Side-chain swaps in a nanobody designed against a Bacillaceae oxidoreductase

The target was an FAD-dependent oxidoreductase from Bacillaceae, possibly a single domain of it.

Target sequence: MYDVAIIGGGPAGASAALFTSKANKKTILFDHGKSITSKAWVENHYGVDSIKGPELLKKGQEQAEKFGTEIVNDEVMEIKDSGGVYTLTTSESSFNAEHIIFATGMSVKLADQFGLSIKDGIEPRVSKIIETDANGHTDMPKVWAAGTVAGVSVHTIITSGDGAKVAIHVVSELNGKRYVDHDILT

Starting nanobody, numbered sequentially along the chain: QVQLVESGGGLVQAGGSLRLSCGASGTIFRIGNMGWYRQASGKQRELVASINTFGTAYYADSVKGRFTISRDNAKNTVYLQMNSLKPEDTAVYYCKAMDQGEEFNLLYWGQGTQVTVSS

Modelled complex:
């Protein structure tokens, strides 16, 4: 049983996983290698002079793993509501989670299959997005979307920031009060 | 305040084993992620292994398969079993723990324990 399941290992998904796992939430991340970042050369991510997209992806997932994120390198084929938790099915196994974050980038296929509200996107080359409120919440209880799939700009700094923002709201809901991740030097 | 006390360091021949321990004591809210870092002379401090409260571990590539991290949540204690030690493992080993309070996290470091691996 996981507190949070995150679908998509791009900048939004890995950033969300970093925040939820660091907040002591049992976190699983599903990545099947489809992030558009894998083809990028990045020179516009604040704090990083330049980085190849595959390296950025690897570093982000390593950060999440260092705080205990479990990564499954397989595609989520189906999600079902199983009486107050969600069951995620891959080709090899099934996983139960209380909260889901969709971070599936350019694809709404799984979200549409699951029954989330889908609308037209406004970004060039992003034709469909998951409909969310300002906090990333979808029209299904405890189901969220972050990054490109939620309609934010495709830039890696923005999608990673949106992943962090949505994760903070997820953790706040799990804790029953506002959460901040503020480390103090000692 | 939380204090971290390391033990178990020392001098060992290549191929040998050591077990490090680090206990957290004092006024504790909730110890979250715990880990071991090391710093060789003239180098930056690097993560060796970490473990969360669920027992999920992460290892640096250089120690994977040789080192095992574990923890006792009831005692707020983390361990590092170091097997097949190499001269390259010689360093000061530091324990790190995060005490997760309501408003902020406090990061604590131990004072370090020397591990020396002779050839």
């Amino acid at each position: 049983m996981y507190d949070v399941a995150i679908i998509g290992g791009g900048p939004a998904g890995a950033s969300a996983a970093l925040f939820t796992s660091k907040a002591n939430k049992k976190t699983i991340l599903f990545d099947h290698g489809k992030s558009i970042t894998s083809k990028a050369w990045v020179e516009n991510h604040y704090g990083v002079d330049s980085i190849k997209g595959p390296e950025l992806l690897k570093k982000g997932q390593e950060q999440a793993e260092k705080f205990g994120t479990e990564i499954v390198n397989d595609e989520v084929m189906e999600i079902k509501d199983s009486g107050g938790v969600y069951t995620l099915t891959t080709s090899e196994s099934s996983f139960n989670a209380e909260h889901i974050i969709f971070a599936t980038g350019m694809s709404v296929k799984l979200a549409d299959q699951f029954g989330l509200s889908i609308k037209d996107g406004i970004e060039p080359r992003v034709s469909k997005i998951i409909e969310t409120d300002a906090n990333g919440h979808t029209d299904m209880p405890k189901v969220w979307a972050a990054g490109t799939v939620a309609g934010v700009s495709v830039h890696t700094i923005i999608t990673s920031g949106d992943g962090a923002k949505v994760a903070i709201h997820v953790v706040s809901e799990l804790n029953g009060k506002r959460y901040v991740d503020h480390d103090i030097l000692t | 305040q939380v204090q971290l006390v390391e033990s178990g360091g020392g001098l060992v021949q290549a191929g040998g084993s050591l077990r490090l321990s680090c206990g957290a004591s004092g006024t504790i809210f909730r110890i979250g992620n715990m880990g071991w870092y090391r710093q060789a002379s003239g180098k930056q401090r690097e993560l060796v292994a970490s473990i969360n409260t669920f027992g999920t571990a992460y290892y640096a590539d250089s120690v994977k398969g040789r080192f095992t991290i574990s923890r006792d949540n009831a005692k707020n204690t983390v361990y590092l079993q170091m097997n097949s030690l190499k001269p390259e493992d010689t360093a000061v080993y530091y324990c790190k723990a995060m005490d997760q309070g309501e408003e902020f996290n406090l990061l604590y470091w131990g004072q370090g324990t020397q591990v020396t691996v002779s050839s």

All structures and changes in binding described here came from computation, not experiment.

The first variant carried L107H in CDR3, where the leucine lay against the target's Asp183 and made a backbone hydrogen bond to Thr186. Predicted binding was improved, and the variant became the parent. His107 kept both contacts and added a hydrogen bond to Asp183, suggesting that a polar ring suited this acidic neighbour better than a hydrocarbon side chain.

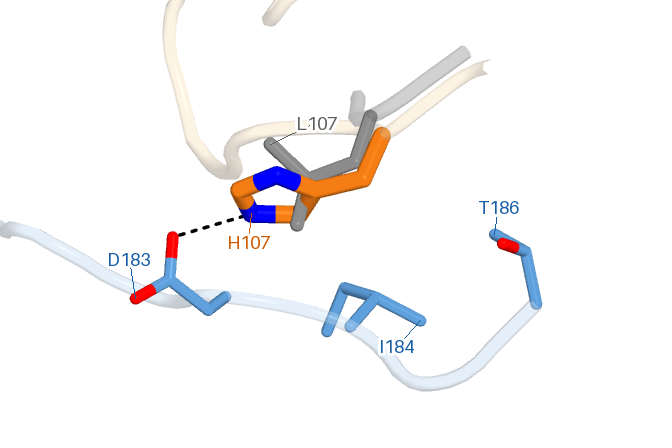
L107H beside the target's Asp183, Ile184 and Thr186, with the old side chain gray, the new one orange and target residues blue. Throughout, dashed lines are the polar contacts of just the one model drawn; some don't hold up in repeat predictions, and the text doesn't count them.

R30E, T56V, Y58R and N105V were made together. On the target, Arg30 of CDR1 had grazed Asn24, Thr56 and Tyr58 of CDR2 had rested on Gly68 and on Glu65 and Lys66 respectively, and Asn105 of CDR3 had hydrogen-bonded to Asp181 and Asp183. The set was expected to reduce affinity greatly, and no reliable complex emerged. Valine cannot reproduce asparagine's side-chain hydrogen bonds, which may have contributed.

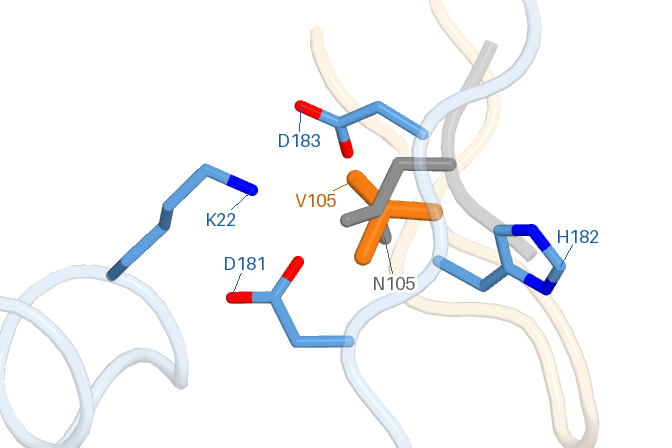
N105V with the target's Lys22, Asp181, His182 and Asp183.

F29S replaced a CDR1 phenylalanine that had no persistent contact with the target. Predicted binding was essentially unchanged, and the parent was kept. The serine made no lasting contact either, so this position probably contributed little to the interface.

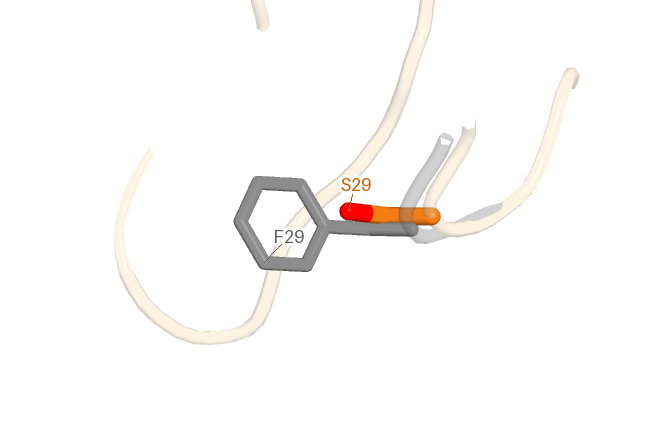
F29S, with no target residue near enough to be drawn.

Further along CDR1, N33I changed an asparagine that sat against the target's Phe67. This swap was expected to enhance affinity and was carried forward. Ile33 met the same helical residue, and its hydrophobic side chain presumably complemented the aromatic ring better than a polar amide had.

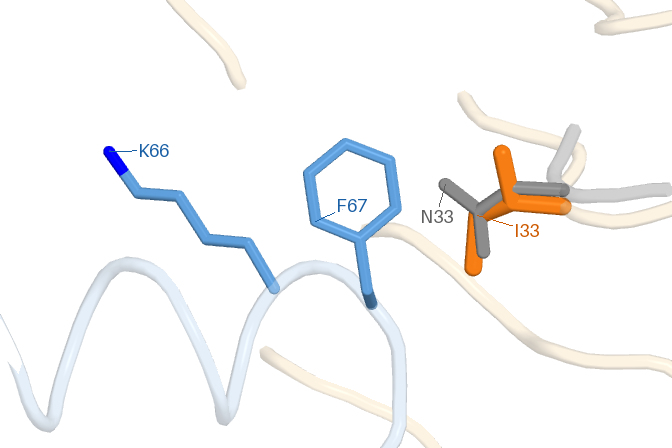
N33I next to the target's Lys66 and Phe67.

The next variant combined G32K, Y58L, N105R and L106I. Gly32 and Leu106 had only brushed the target's Asn24 and Ile184, whereas Tyr58 now hydrogen-bonded to Glu62 and Asn105 still engaged Asp181 and Asp183. Predicted binding was sharply reduced. The nanobody could not be placed with confidence, so new contacts were unknown, although the changes to the well-connected Tyr58 and Asn105 were plausible causes.

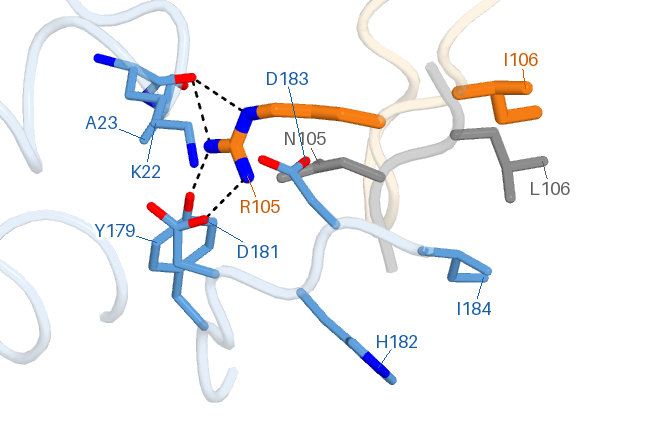
N105R and L106I near the target's Lys22 and Asp181 to Ile184.

G32S, Y58D, M98L and L106K revisited three of those sites and added Met98 of CDR3, which leaned on the target's Lys22. A large reduction in affinity was expected. Leu98 retained that contact and Lys106 reached the target's Ile184 and Thr186, but Asp58 lay close to the target's Glu65, where like charges probably repelled. Despite some new hydrogen bonds elsewhere, the binder's Gln100 lost its bond to Asn24, and Glu102 its salt bridge to Lys177.

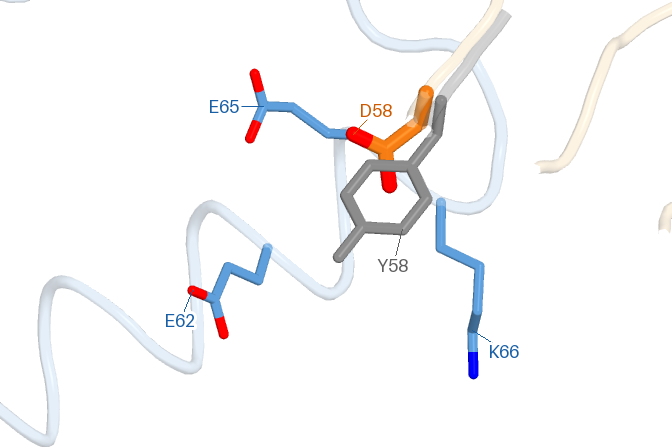
Y58D facing the target's Glu62, Glu65 and Lys66.

In CDR3, F104R exchanged a ring that rested on the target's Ile184. Predicted binding stayed about level, and the swap was not adopted. Arg104 also lay on Ile184, perhaps through the aliphatic part of its side chain, so aromaticity seemed dispensable here.

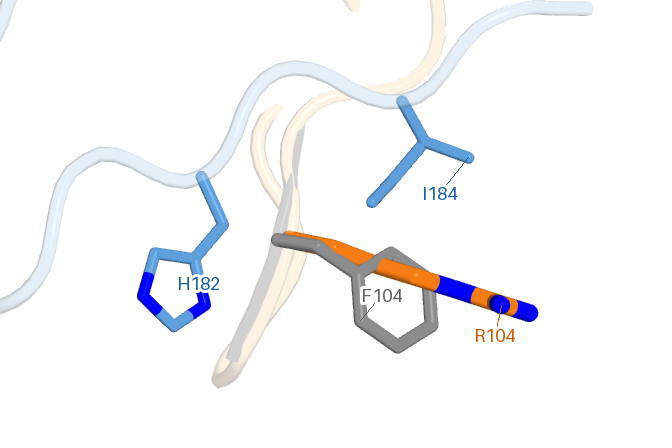
F104R beside the target's His182 and Ile184.

Another variant brought together R30T, T53E, M98I and Q100N. Arg30 and Thr53 had been at the fringe of the target's Asn24, Met98 had covered Lys22, and Gln100 had hydrogen-bonded to both Asn24 and the Lys22 backbone. Predicted binding was strongly reduced. Ile98 left Lys22 and only skimmed the target's Phe67, while Asn100 kept just the bond to Asn24. The shorter side chains may have been unable to reach Lys22, though neither was tested alone.

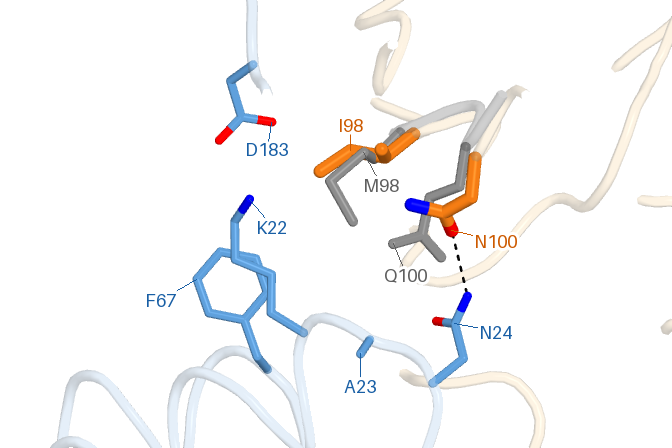
Q100N and M98I around the target's Lys22, Asn24 and Phe67.

I33L, F54V, Y58L and N105R each altered an established contact. Their partners on the target had been, in order, Phe67, the Asn24 to Lys26 loop, the helix bearing Glu62, Glu65 and Lys66, and the Asp181 to Asp183 stretch. These swaps were expected to reduce affinity substantially, and they yielded no dependable binding geometry. Removing two aromatic rings along with the asparagine's amide may have weakened several anchors at once.

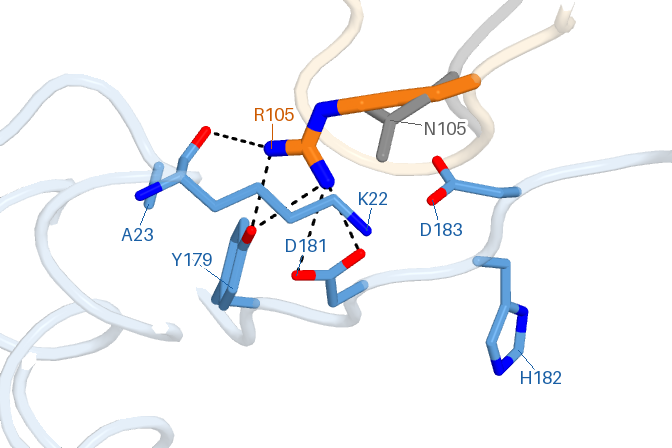
N105R among the target's Lys22, Tyr179, Asp181 and Asp183.

F54Y and Y58V in CDR2 were then joined with E103Y and H107N in CDR3. Phe54 had covered the target's Asn24 to Lys26, Tyr58 had spanned Glu62, Glu65 and Lys66, Glu103 had grazed Val180 and His182, and His107 had bonded to Asp183. Predicted binding was much reduced. With no trustworthy model of the complex, the loss could not be traced to any one swap.

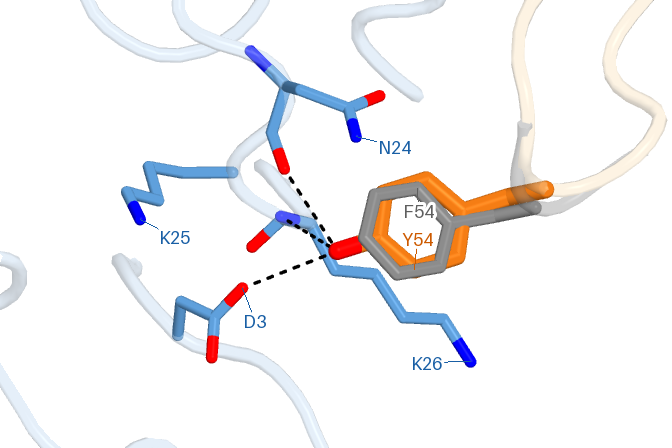
F54Y by the target's Asp3, Asn24, Lys25 and Lys26.

On its own, F54G removed the ring lying across the target's Asn24, Lys25 and Lys26. Affinity was expected to fall steeply. Gly54 had no stable target contact, and the binder's Glu102 lost its salt bridge to Lys177, although His107 regained a backbone bond to Thr186. The ring had probably supplied a broad nonpolar surface for this loop, whose lysines have long hydrocarbon stems.

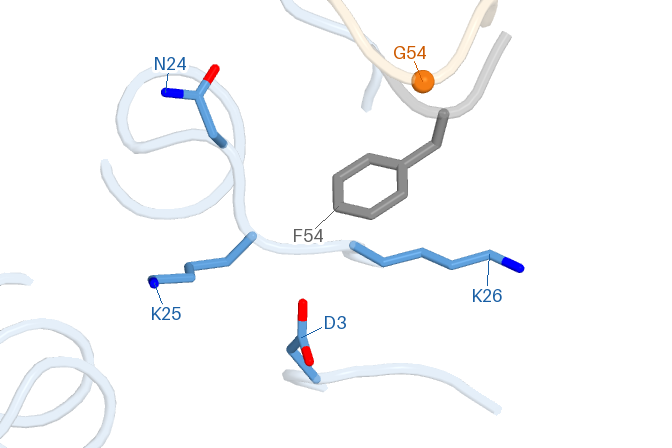
F54G by the target's Asp3 and Asn24 to Lys26.

The set I33F, S50T, M98W and L106M followed. On the target, Ile33 had met Phe67, Ser50 of CDR2 had hydrogen-bonded to the Lys66 backbone, Met98 had met Lys22, and Leu106 had lightly touched Ile184. Predicted binding was markedly reduced. Yet Thr50 kept the hydrogen bond, Met106 settled on Ile184, and Phe33 and Trp98 each contacted both Lys22 and Phe67. These contacts did not explain the loss, though two large rings may have crowded the same space.

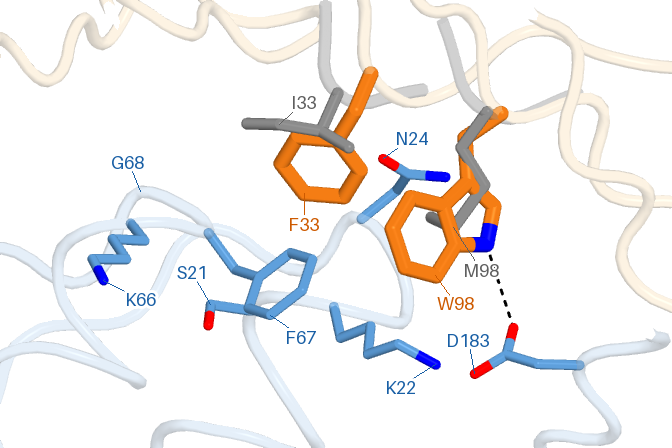
I33F and M98W around the target's Lys22, Asn24 and Phe67.

G32V, T56N, Y58W and E103D were also tested as a group. Gly32 had been marginally in contact with the target's Asn24, and Glu103 with Val180 and His182. Thr56 had rested on Gly68, and Tyr58 had lain along Glu62, Glu65 and Lys66, hydrogen-bonding to Glu62. The combination was expected to enhance affinity and became the parent.

Val32 now pressed against Asn24, Asn56 added a hydrogen bond to the Gly68 backbone, and Trp58 covered the same helical residues without the bond to Glu62. Asp103 remained peripheral, while the binder's Thr53 replaced Gln100 as a hydrogen-bond partner of Asn24. Fuller packing and the new backbone bond could both have helped, but no swap was isolated.

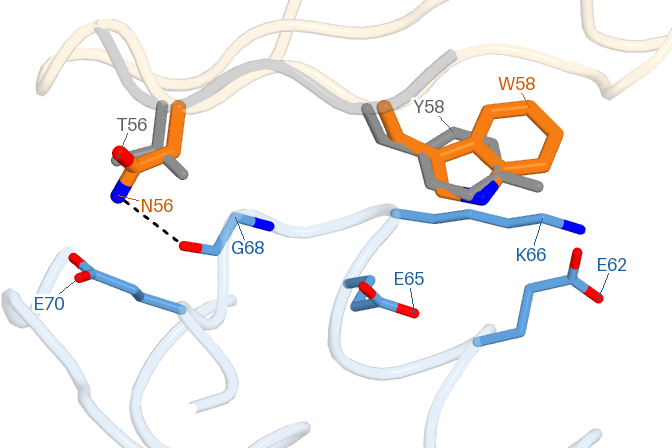
Y58W and T56N along the target's Glu62, Glu65, Lys66 and Gly68.

E102T replaced the CDR3 glutamate that formed a salt bridge with the target's Lys177. There was no appreciable change in predicted binding, and the parent stood. Thr102 scarcely reached the lysine, and the binder's Asn105 lost its packing against His182. The salt bridge thus seemed to add little, perhaps because water competed for both charges.

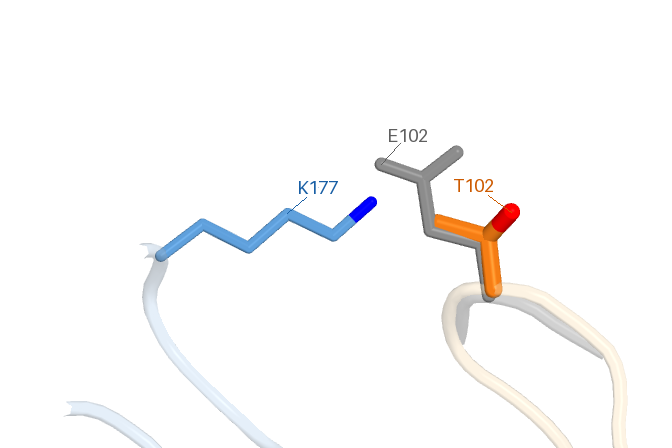
E102T opposite the target's Lys177.

I33V, S50G, T53S and L106F changed residues that had, respectively, contacted the target's Phe67, bonded to the Lys66 backbone, bonded to Asn24 and rested on Ile184. Predicted binding was severely reduced, and the modelled placement was uncertain. Trimming three side chains, including the Ser50 hydroxyl, may have loosened the fit, but the added bulk at 106 could not be excluded.

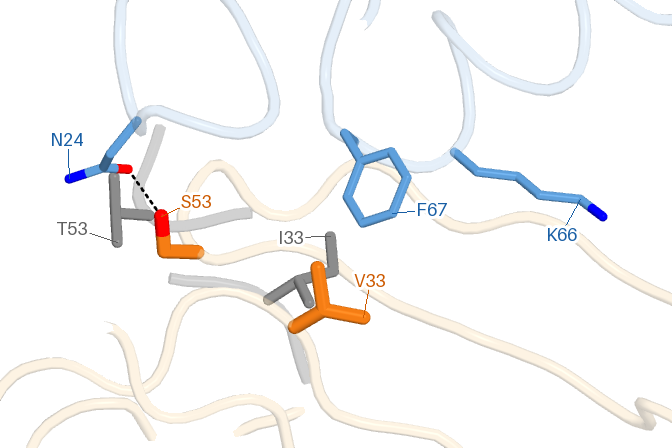
I33V and T53S near the target's Asn24, Lys66 and Phe67.

A further variant contained I33L, N56S, D103N and N105L. On the target, Ile33 had touched Phe67, Asn56 had bonded to the Gly68 backbone, Asp103 had skirted Val180 and His182, and Asn105 had bonded to Asp181 and Asp183. It was expected to reduce affinity considerably. Leu33 stayed on Phe67, Asn103 remained marginal, and Ser56 traded the Gly68 bond for one to Glu70. Leu105 kept backbone bonds to His182 and Ile184 and reached Lys22, but lost the bonds to the aspartates, a plausible cost. The binder's Gln100 also released the Lys22 backbone.

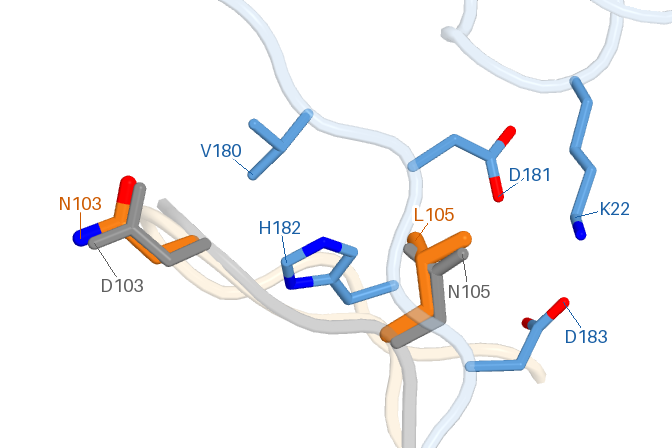
N105L and D103N near the target's Lys22 and Val180 to Asp183.

L106H altered the CDR3 leucine resting on the target's Ile184. Predicted binding was effectively unchanged, so leucine was retained. His106 made only slight contact with Ile184, while the binder's Phe104 gained contact with His182, which may have compensated.

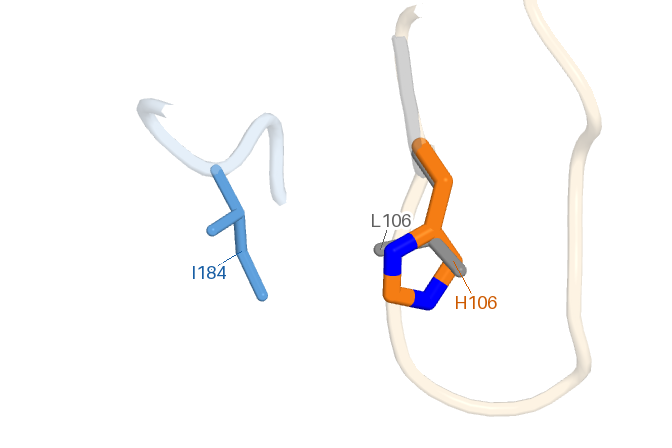
L106H beside the target's Ile184.

The best design overall carried G32V, N33I, T56N, Y58W, E103D and L107H. Its interface was modelled with confidence, and its predicted binding was greatly improved over the start.

Final sequence: QVQLVESGGGLVQAGGSLRLSCGASGTIFRIVIMGWYRQASGKQRELVASINTFGNAWYADSVKGRFTISRDNAKNTVYLQMNSLKPEDTAVYYCKAMDQGEDFNLHYWGQGTQVTVSS

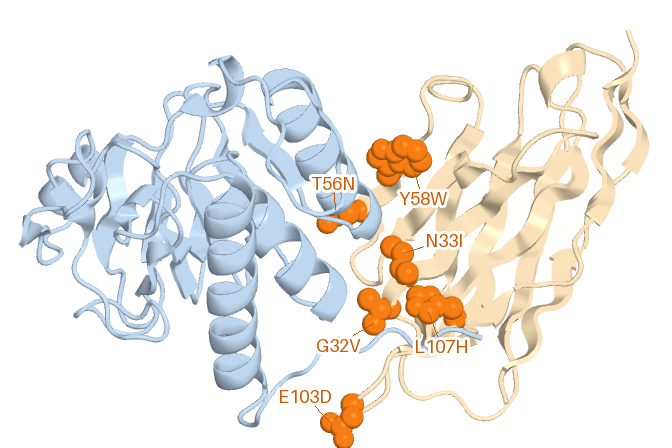
The final complex, with the target pale blue, the binder pale orange and side chains that differ from the start as orange spheres.

Taken together, the predictions favored a hydrophobic isoleucine at binder position 33 against the target's Phe67, an aromatic ring at 54 over Asn24 to Lys26, and a histidine at 107 to hydrogen-bond with Asp183. Each was supported by a single swap. Grouped swaps pointed, less firmly, to a large aromatic at 58 along the target's Glu62 to Lys66 helix, valine at 32 beside Asn24, and Ser50 and Asn56 bonding to the target backbone. They also favored keeping the reach of Met98 and Gln100 toward Lys22, and the amide of Asn105 at Asp181 and Asp183.

Binder positions 29, 102, 104 and 106 each tolerated the one swap tested alone. The predictions argued against stripping the side chain from 54 and, more tentatively, against an acidic or non-aromatic residue at 58, paired bulky rings at 33 and 98, or replacing Asn105.